Biochemist: This site on GrpE from Actinomycetospora mixes acidic side chains and arginines with nonpolar patches, spread over strands and loops. Where should a nanobody pair charges, and where should it bury hydrocarbon?

The target sequence is MIAPTAERAALVELCIDLADRLRTTGPGLRARLHRGLADVGVVPVEPDGLPFDGAHHDAVDCEPTTDPARDRTVASTERTGYLDHGHVLRRPEVVVYALETATEEDR

The starting nanobody is QVQLQESGGGLVQAGGSLRLSCKASGIIVKLFRMTWYRQAPGKERELVALINERGMIFTVDSVKGRFTISRDNVQNTVYLEMNNLKPEDTAVYYCNARNKRHGLDYWGQGTQVTVSS

Predicted structure:
């Protein structure tokens, strides 16, 4: 029987998909979805400002910086990650800061 | 039909060098964020290096100074030059092409790199 566990996973996935779609257009509703997900052990991961961690973050772009303290830190989260009772459902997709010397190899 | 074909992997002794290639068809690599990932047995897939549409490069600390990502827009190919290889670099290396604006995300099949001590 694929009863409650499979149904829970499907609902969690639906809520995560809705939260993604509401990121810019419905922040109040998104916050309500996040509170509901947290009540069942599913928490968002948005590591903005933290050091980039290649094992737990998926870097999908970079932004220039001249500030060495920002180098290799998360500038923004493009797609929110989620943990379910500490287990990774999906890694956050992030933009990382890179010191200004990184742009010279375009051909 | 979009294809990313990695090549250049193989068996190499520690301290050696390899150059991986990711030849693309069906897309223009300059219009995509091109990324190399690797995955060792029993471990999560991890970022190695990326080059974005503007030519900006990011390389993870564990390989910075040893690995260099580059792009050849004429040959429509992205490279990963790997120097001073270590046994911990042993993994399957994957090429990824992403265009967030259009919701496009393509993966190659991977190429094995094995570094013996």
């Amino acid at each position: 029987m694929i009863a409650p566990t499979a149904e829970r996973a499907a609902l969690v996935e639906l809520c995560i998909d809705l939260a993604d779609r509401l990121r810019t257009t419905g922040p109040g509703l998104r916050a309500r979805l996040h509170r509901g997900l947290a009540d069942v052990g599913v928490v968002p991961v948005e590591p903005d400002g933290l050091p980039f961690d290649g094992a737990h973050h998926d870097a999908v772009d970079c932004e220039p910086t001249t500030d060495p303290a920002r180098d290799r830190t998360v500038a923004s989260t493009e797609r929110t990650g989620y943990l379910d009772h500490g287990h990774v459902l999906r890694r956050p997709e992030v933009v990382v800061y890179a010191l200004e010397t990184a742009t010279e190899e375009d051909r | 039909q979009v294809q990313l074909q990695e090549s250049g992997g193989g068996l190499v002794q520690a301290g050696g060098s390899l150059r991986l290639s990711c030849k693309a068809s069906g897309i223009i690599v300059k219009l995509f964020r091109m990324t190399w990932y690797r995955q060792a047995p029993g471990k999560e897939r991890e970022l190695v290096a990326l080059i974005n549409e503007r030519g900006m490069i990011f390389t993870v600390d564990s390989v910075k100074g040893r690995f260099t990502i580059s792009r050849d827009n004429v040959q429509n190919t992205v490279y990963l030059e790997m120097n001073n290889l270590k046994p911990e670099d042993t993994a399957v290396y994957y090429c990824n092409a992403r265009n967030k604006r259009h919701g496009l995300d393509y993966w190659g099949q991977g190429t094995q790199v094995t570094v013996s001590s």

Structural biologist: Every structure and binding effect we discuss is computed, not measured. Numbering runs sequentially along each chain, without an antibody scheme. Each mutant is compared with the baseline, the best design so far.

Biochemist: Take the nanobody's CDR2. What does G55->S + F58->Y do?

Structural biologist: The calculation strongly disfavors it. In the baseline, F58 lies against target F52, C62, R72 and V96, while G55 only grazes target T103 and E104. The mutant has no reliable placement, so the cost cannot be traced to either new hydroxyl group.

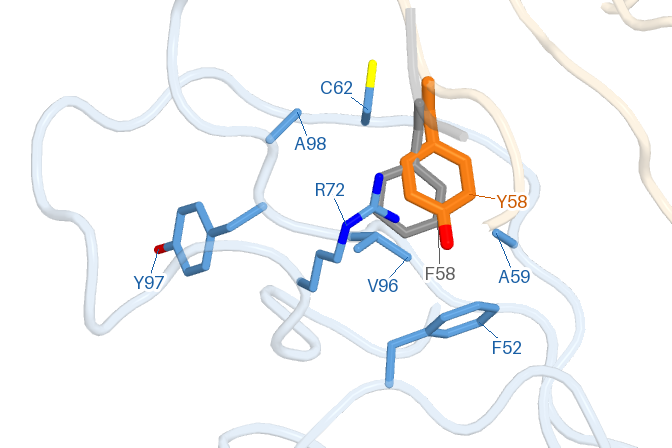
F58->Y near target F52, R72 and V96, with the old side chain gray, the new one orange and target residues blue. Only one of the repeated predictions is pictured each time, with dashes for its possible hydrogen bonds; the discussion ignores those that don't recur across predictions.

Biochemist: And K30->V + F58->M?

Structural biologist: Predicted affinity decreases sharply. Valine cannot keep the salt bridge from K30 in CDR1 to target D106, and methionine replaces a flat ring with a flexible chain. Either could matter, and the modelled complex is too uncertain to separate them.

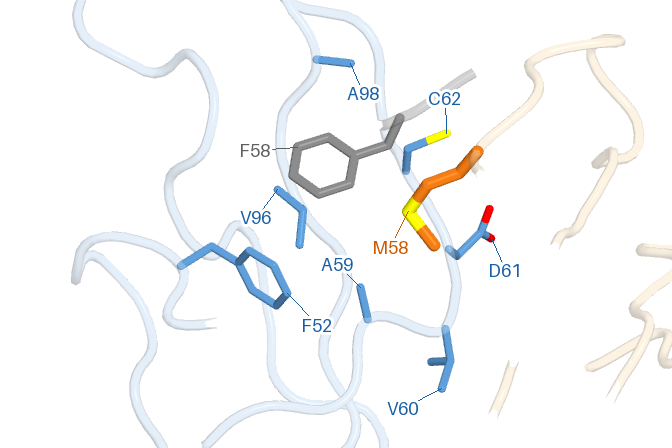
F58->M with target F52, C62 and V96.

Biochemist: What about G55->R + F58->Y?

Structural biologist: It is predicted to bind far worse, again without a dependable binding mode. The tyrosine is shared with the first mutant, but so is the loss of glycine, which tolerates backbone angles other residues do not.

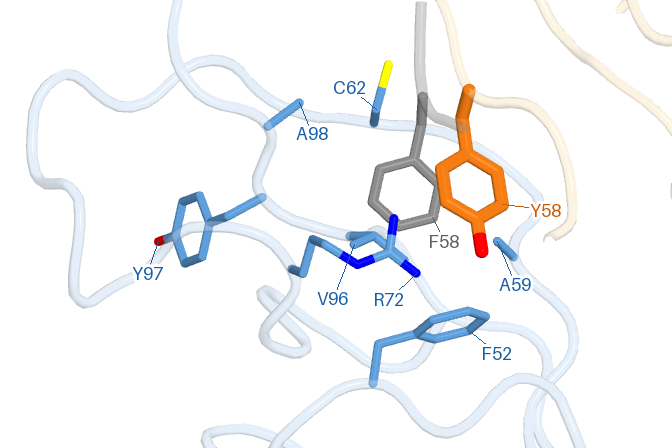
F58->Y among target F52, C62, R72 and V96.

Biochemist: How does L50->A + F58->H fare?

Structural biologist: It is predicted to be highly deleterious, and its position on the target is unresolved. L50 in CDR2 normally touches target A59 and D61. Shortening it while making the ring at 58 more polar plausibly removes too much nonpolar surface.

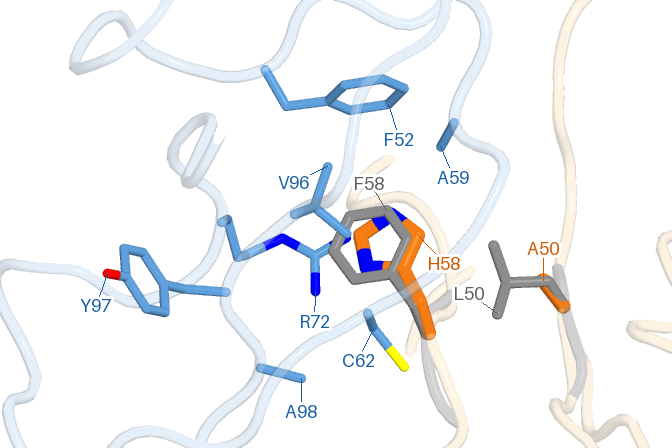
L50->A + F58->H, laid onto the baseline pose, with target F52, A59 and V96.

Biochemist: And L50->P + G55->E?

Structural biologist: That is disfavored by the calculation. The nanobody docks differently: P50 meets target V60 instead of A59 and D61, and E55 finds no lasting partner. Proline may distort the backbone, or glutamate may be unwelcome near target E104.

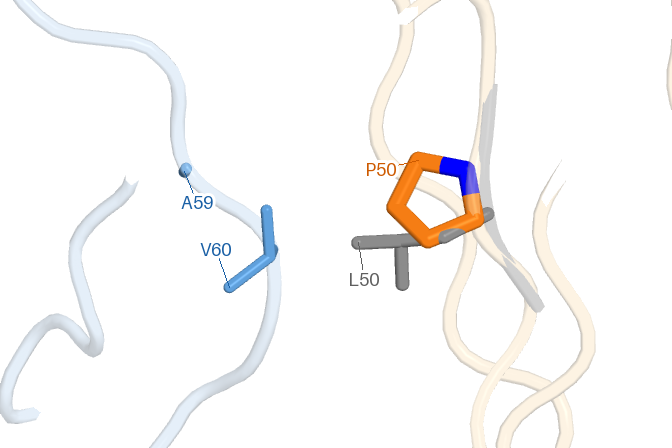
L50->P beside target A59 and V60, with the old binder laid onto the new pose.

Biochemist: What happens with K30->N + R98->I?

Structural biologist: The pair is predicted to be neutral, so the baseline stays. N30 gives up the salt bridge to target D106. In CDR3, I98 keeps the arginine's contact with target V60 but loses its bridge to E93. The nanobody's K100 leaves target E78 and pairs with E93, which may compensate. Neither original bridge seems indispensable.

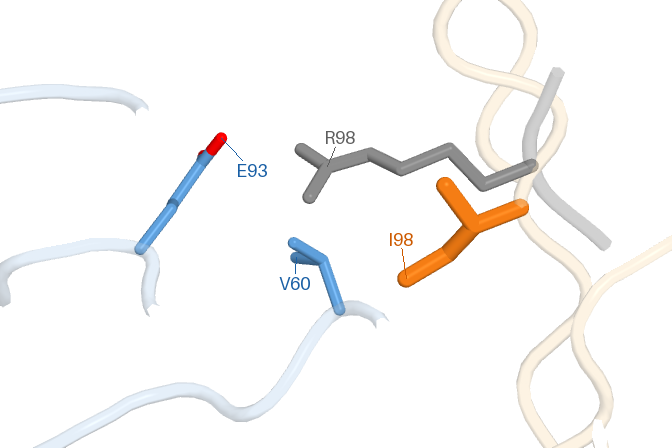
R98->I with target V60 and E93.

Biochemist: And R33->F + R98->L?

Structural biologist: Predicted affinity increases greatly, and this becomes the baseline. R33 in CDR1 formed salt bridges with target D61 and E78 and a hydrogen bond to the backbone of V60. F33 instead rests on target A59, V60 and D61. L98 stays on target V60, and K100 joins it there while taking over the bridge to E93.

I infer that covering this valine with nonpolar groups is worth more than the arginines' ion pairs, which cost desolvation. The two mutations share the credit.

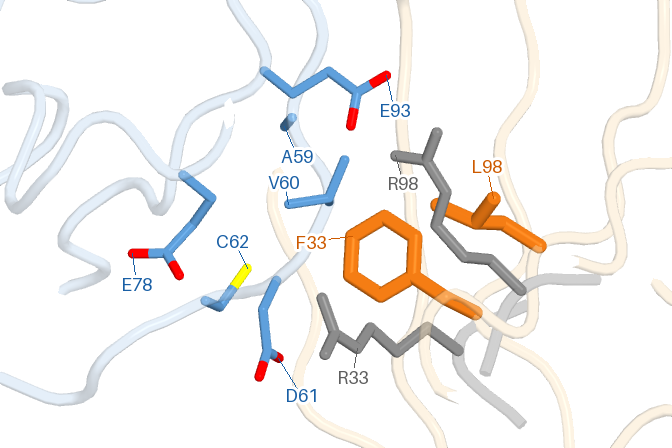
R33->F + R98->L around target A59, V60, D61 and E93.

Biochemist: From that baseline, what does F33->Y + G55->S give?

Structural biologist: It is predicted to be very harmful, and no convincing complex emerges. A hydroxyl may sit poorly where F33 covers target A59 to D61. But serine also replaces the glycine skimming target T103 to E105, so the cause is ambiguous.

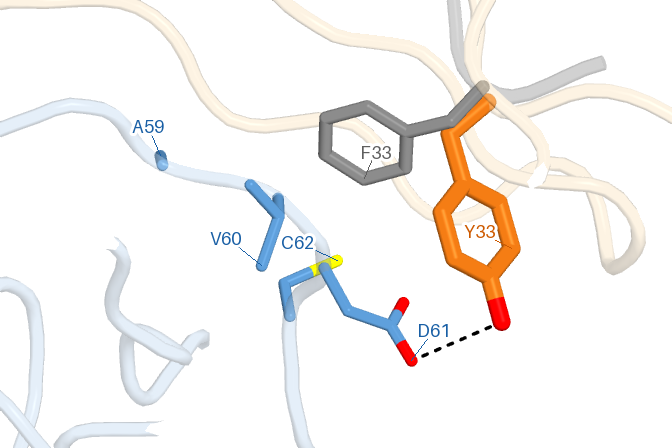
F33->Y beside target A59, V60 and D61.

Biochemist: And F58->Y + L98->W?

Structural biologist: The calculation disfavors this heavily and cannot place the nanobody with confidence. Both side chains grow at occupied spots, F58 against target F52, R72 and V96, and L98 against target V60. Crowding is possible, though unproven.

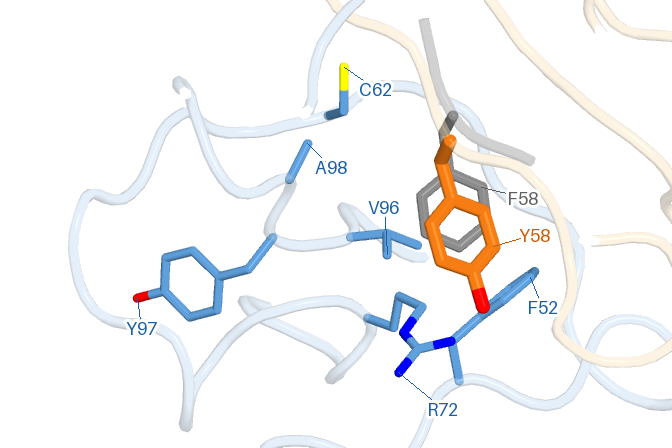
F58->Y with target F52, R72 and V96.

Biochemist: What about L50->K + G55->R?

Structural biologist: Much weaker binding is predicted, with no trustworthy pose. In this baseline L50 touches target C62, where lysine might bury an unpaired charge. Adding cations evidently does not guarantee a better prediction against an acidic target.

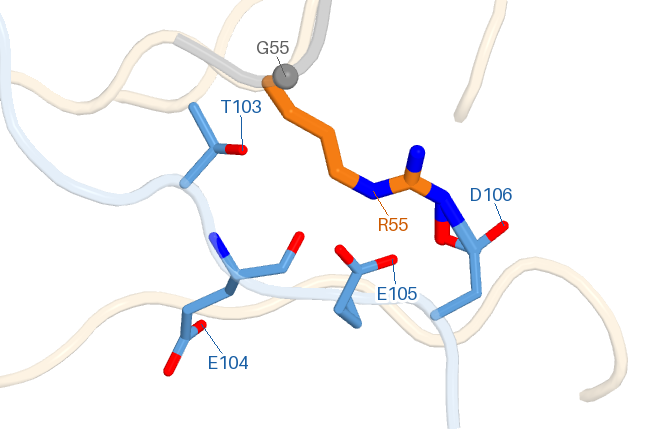
G55->R near target T103, E104, E105 and D106.

Biochemist: How about F33->W + L98->T?

Structural biologist: This is predicted to be strongly deleterious, and the docking becomes uncertain. Both original residues cover target V60. Tryptophan could be too bulky there, or threonine too short and polar.

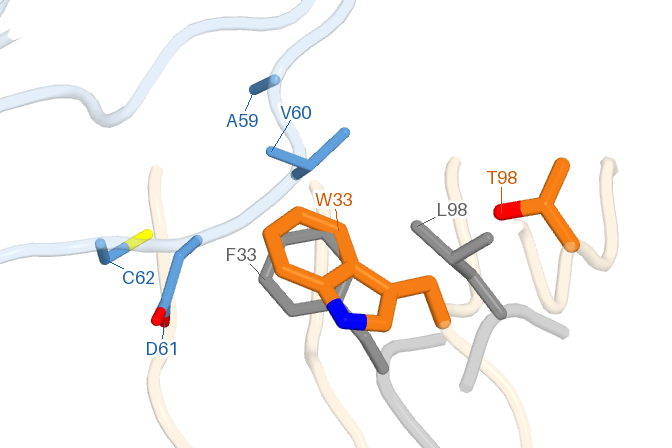
F33->W against target A59, V60 and D61.

Biochemist: And G55->R + L98->I?

Structural biologist: Predicted affinity decreases, despite added contacts. Where glycine hardly reached the target, R55 forms a salt bridge with D106 and a backbone hydrogen bond with T103. I98 still touches target V60, and M56 gains target E63. These contacts do not explain the decline; losing glycine's flexibility or leucine's shape might.

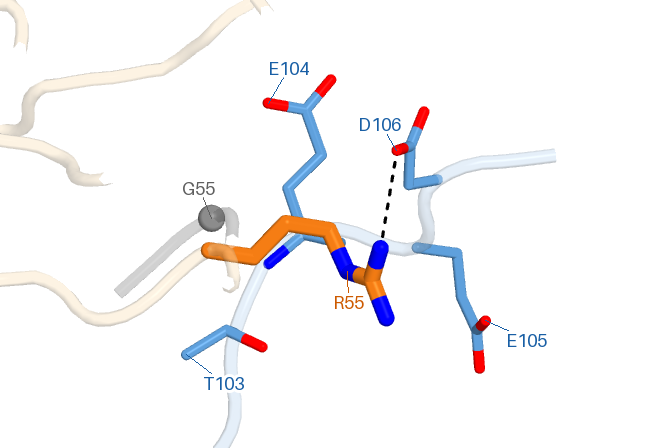
G55->R alongside target T103 and D106.

Biochemist: What does F33->L + I57->T do?

Structural biologist: It is predicted to be beneficial, and both mutations enter the baseline. L33 keeps target V60 and D61 but releases A59. In CDR2, I57 lay against target E104, whereas T57 only brushes target A98. Elsewhere, the nanobody's E46 reaches target G54, M56 reaches E63, and T59 adds a hydrogen bond to R72. The smaller side chains may let the surfaces settle together, though neither mutation is tested alone.

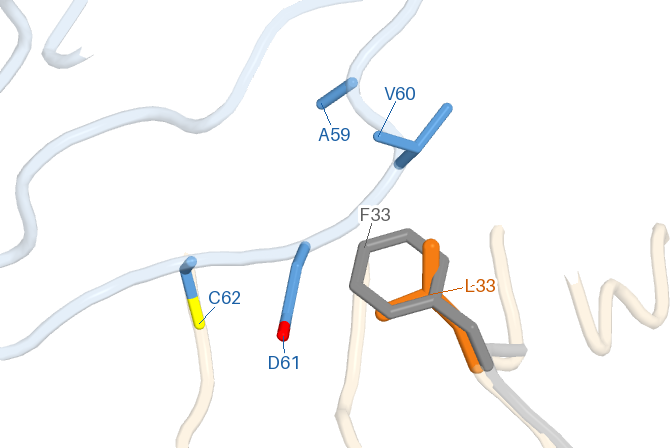
F33->L with target A59, V60 and D61.

Biochemist: On that background, M56->I + F58->Y?

Structural biologist: That mutant is predicted to bind worse. Y58 keeps the phenylalanine's neighbors, target F52, R72, V96 and A98, so tyrosine can fit. I56 holds target C62 and P64 but loses E63. The nanobody's V60 gains a backbone hydrogen bond to target R72, but T59 loses its added bond to that arginine, and framework E46 and L47 lose target G54 and A59, respectively. Either mutation could be shifting the fit.

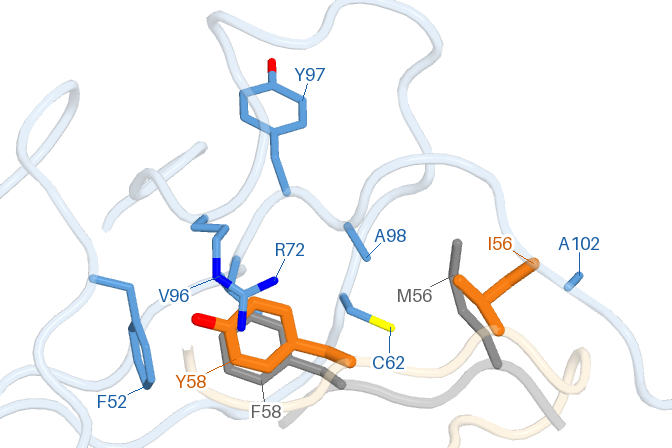
M56->I + F58->Y with target F52, C62, R72 and V96.

Biochemist: And L33->F + K100->Y?

Structural biologist: The combination is predicted to be harmful. F33 regains target A59, and Y100 touches target V60 and E78, but the salt bridge to E93 becomes a hydrogen bond. The nanobody's N52 loses its hydrogen bond to target D61, and the gains at E46 and T59 disappear. Phenylalanine served in an earlier baseline, so losing the lysine's charge is a plausible cause, although leucine may simply fit better.

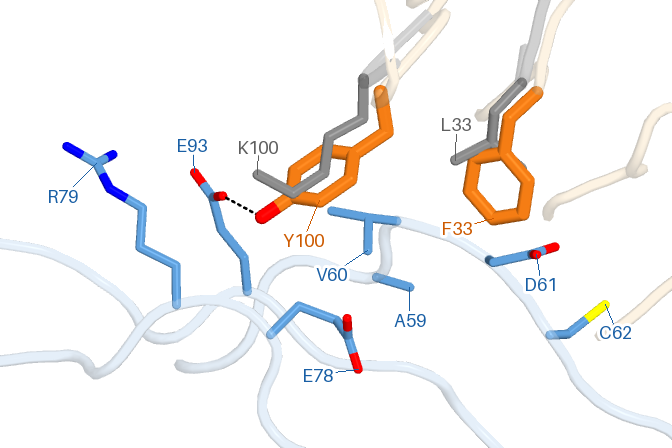
L33->F + K100->Y around target V60, E78 and E93.

Biochemist: What about L33->H + K100->S?

Structural biologist: The calculation disfavors it by a wide margin. H33 still meets target V60 and D61, but with a more polar surface. S100 makes no persistent contact, giving up both target V60 and E93, and the added bond from T59 to target R72 goes too. Stripping nonpolar cover from the valine along with the ion pair probably explains the drop.

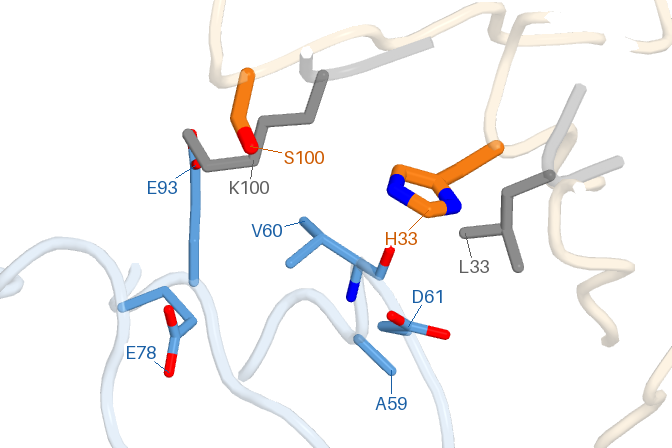
L33->H + K100->S with target V60, D61 and E93.

Biochemist: Which design comes out best overall?

Structural biologist: The one carrying R33->L + I57->T + R98->L relative to the start. It is predicted to bind far better than the starting nanobody, and its interface is modelled with confidence.

Its sequence is QVQLQESGGGLVQAGGSLRLSCKASGIIVKLFLMTWYRQAPGKERELVALINERGMTFTVDSVKGRFTISRDNVQNTVYLEMNNLKPEDTAVYYCNALNKRHGLDYWGQGTQVTVSS

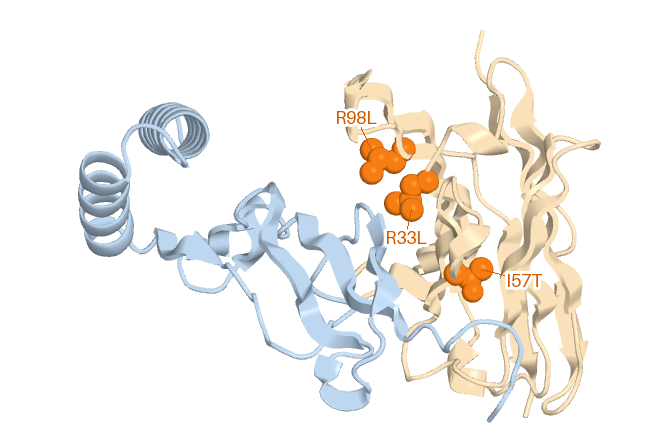
The whole final complex, with the target pale blue, the binder pale orange and the side chains that differ from the start as orange spheres.

Biochemist: So what does this target want from a binder?

Structural biologist: The predictions favor moderately sized nonpolar side chains around target V60, with leucines at binder positions 33 and 98. Beside them, K100 lies against that valine and pairs its charge with target E93.

A second patch takes the binder's F58 against target F52, R72, V96 and A98, with L50 on C62 and the flexible M56 along C62 to P64. Polar contacts frame both patches: binder N52 to target D61, T59 to R72, and framework Y37 and R45 to D58. Framework L47 also covers target F52, G54 and A59. The small T57 accompanies the best prediction despite contributing little contact.

Every mutant that replaces L50, G55, F58 or K100 is disfavored, as are those with tyrosine, tryptophan or histidine at 33 or tryptophan or threonine at 98. Mutations always come in pairs here, so these are cautions rather than individual verdicts. Overall, the predictions favor close nonpolar fit with a few well-placed polar partners over extra bulk or extra salt bridges.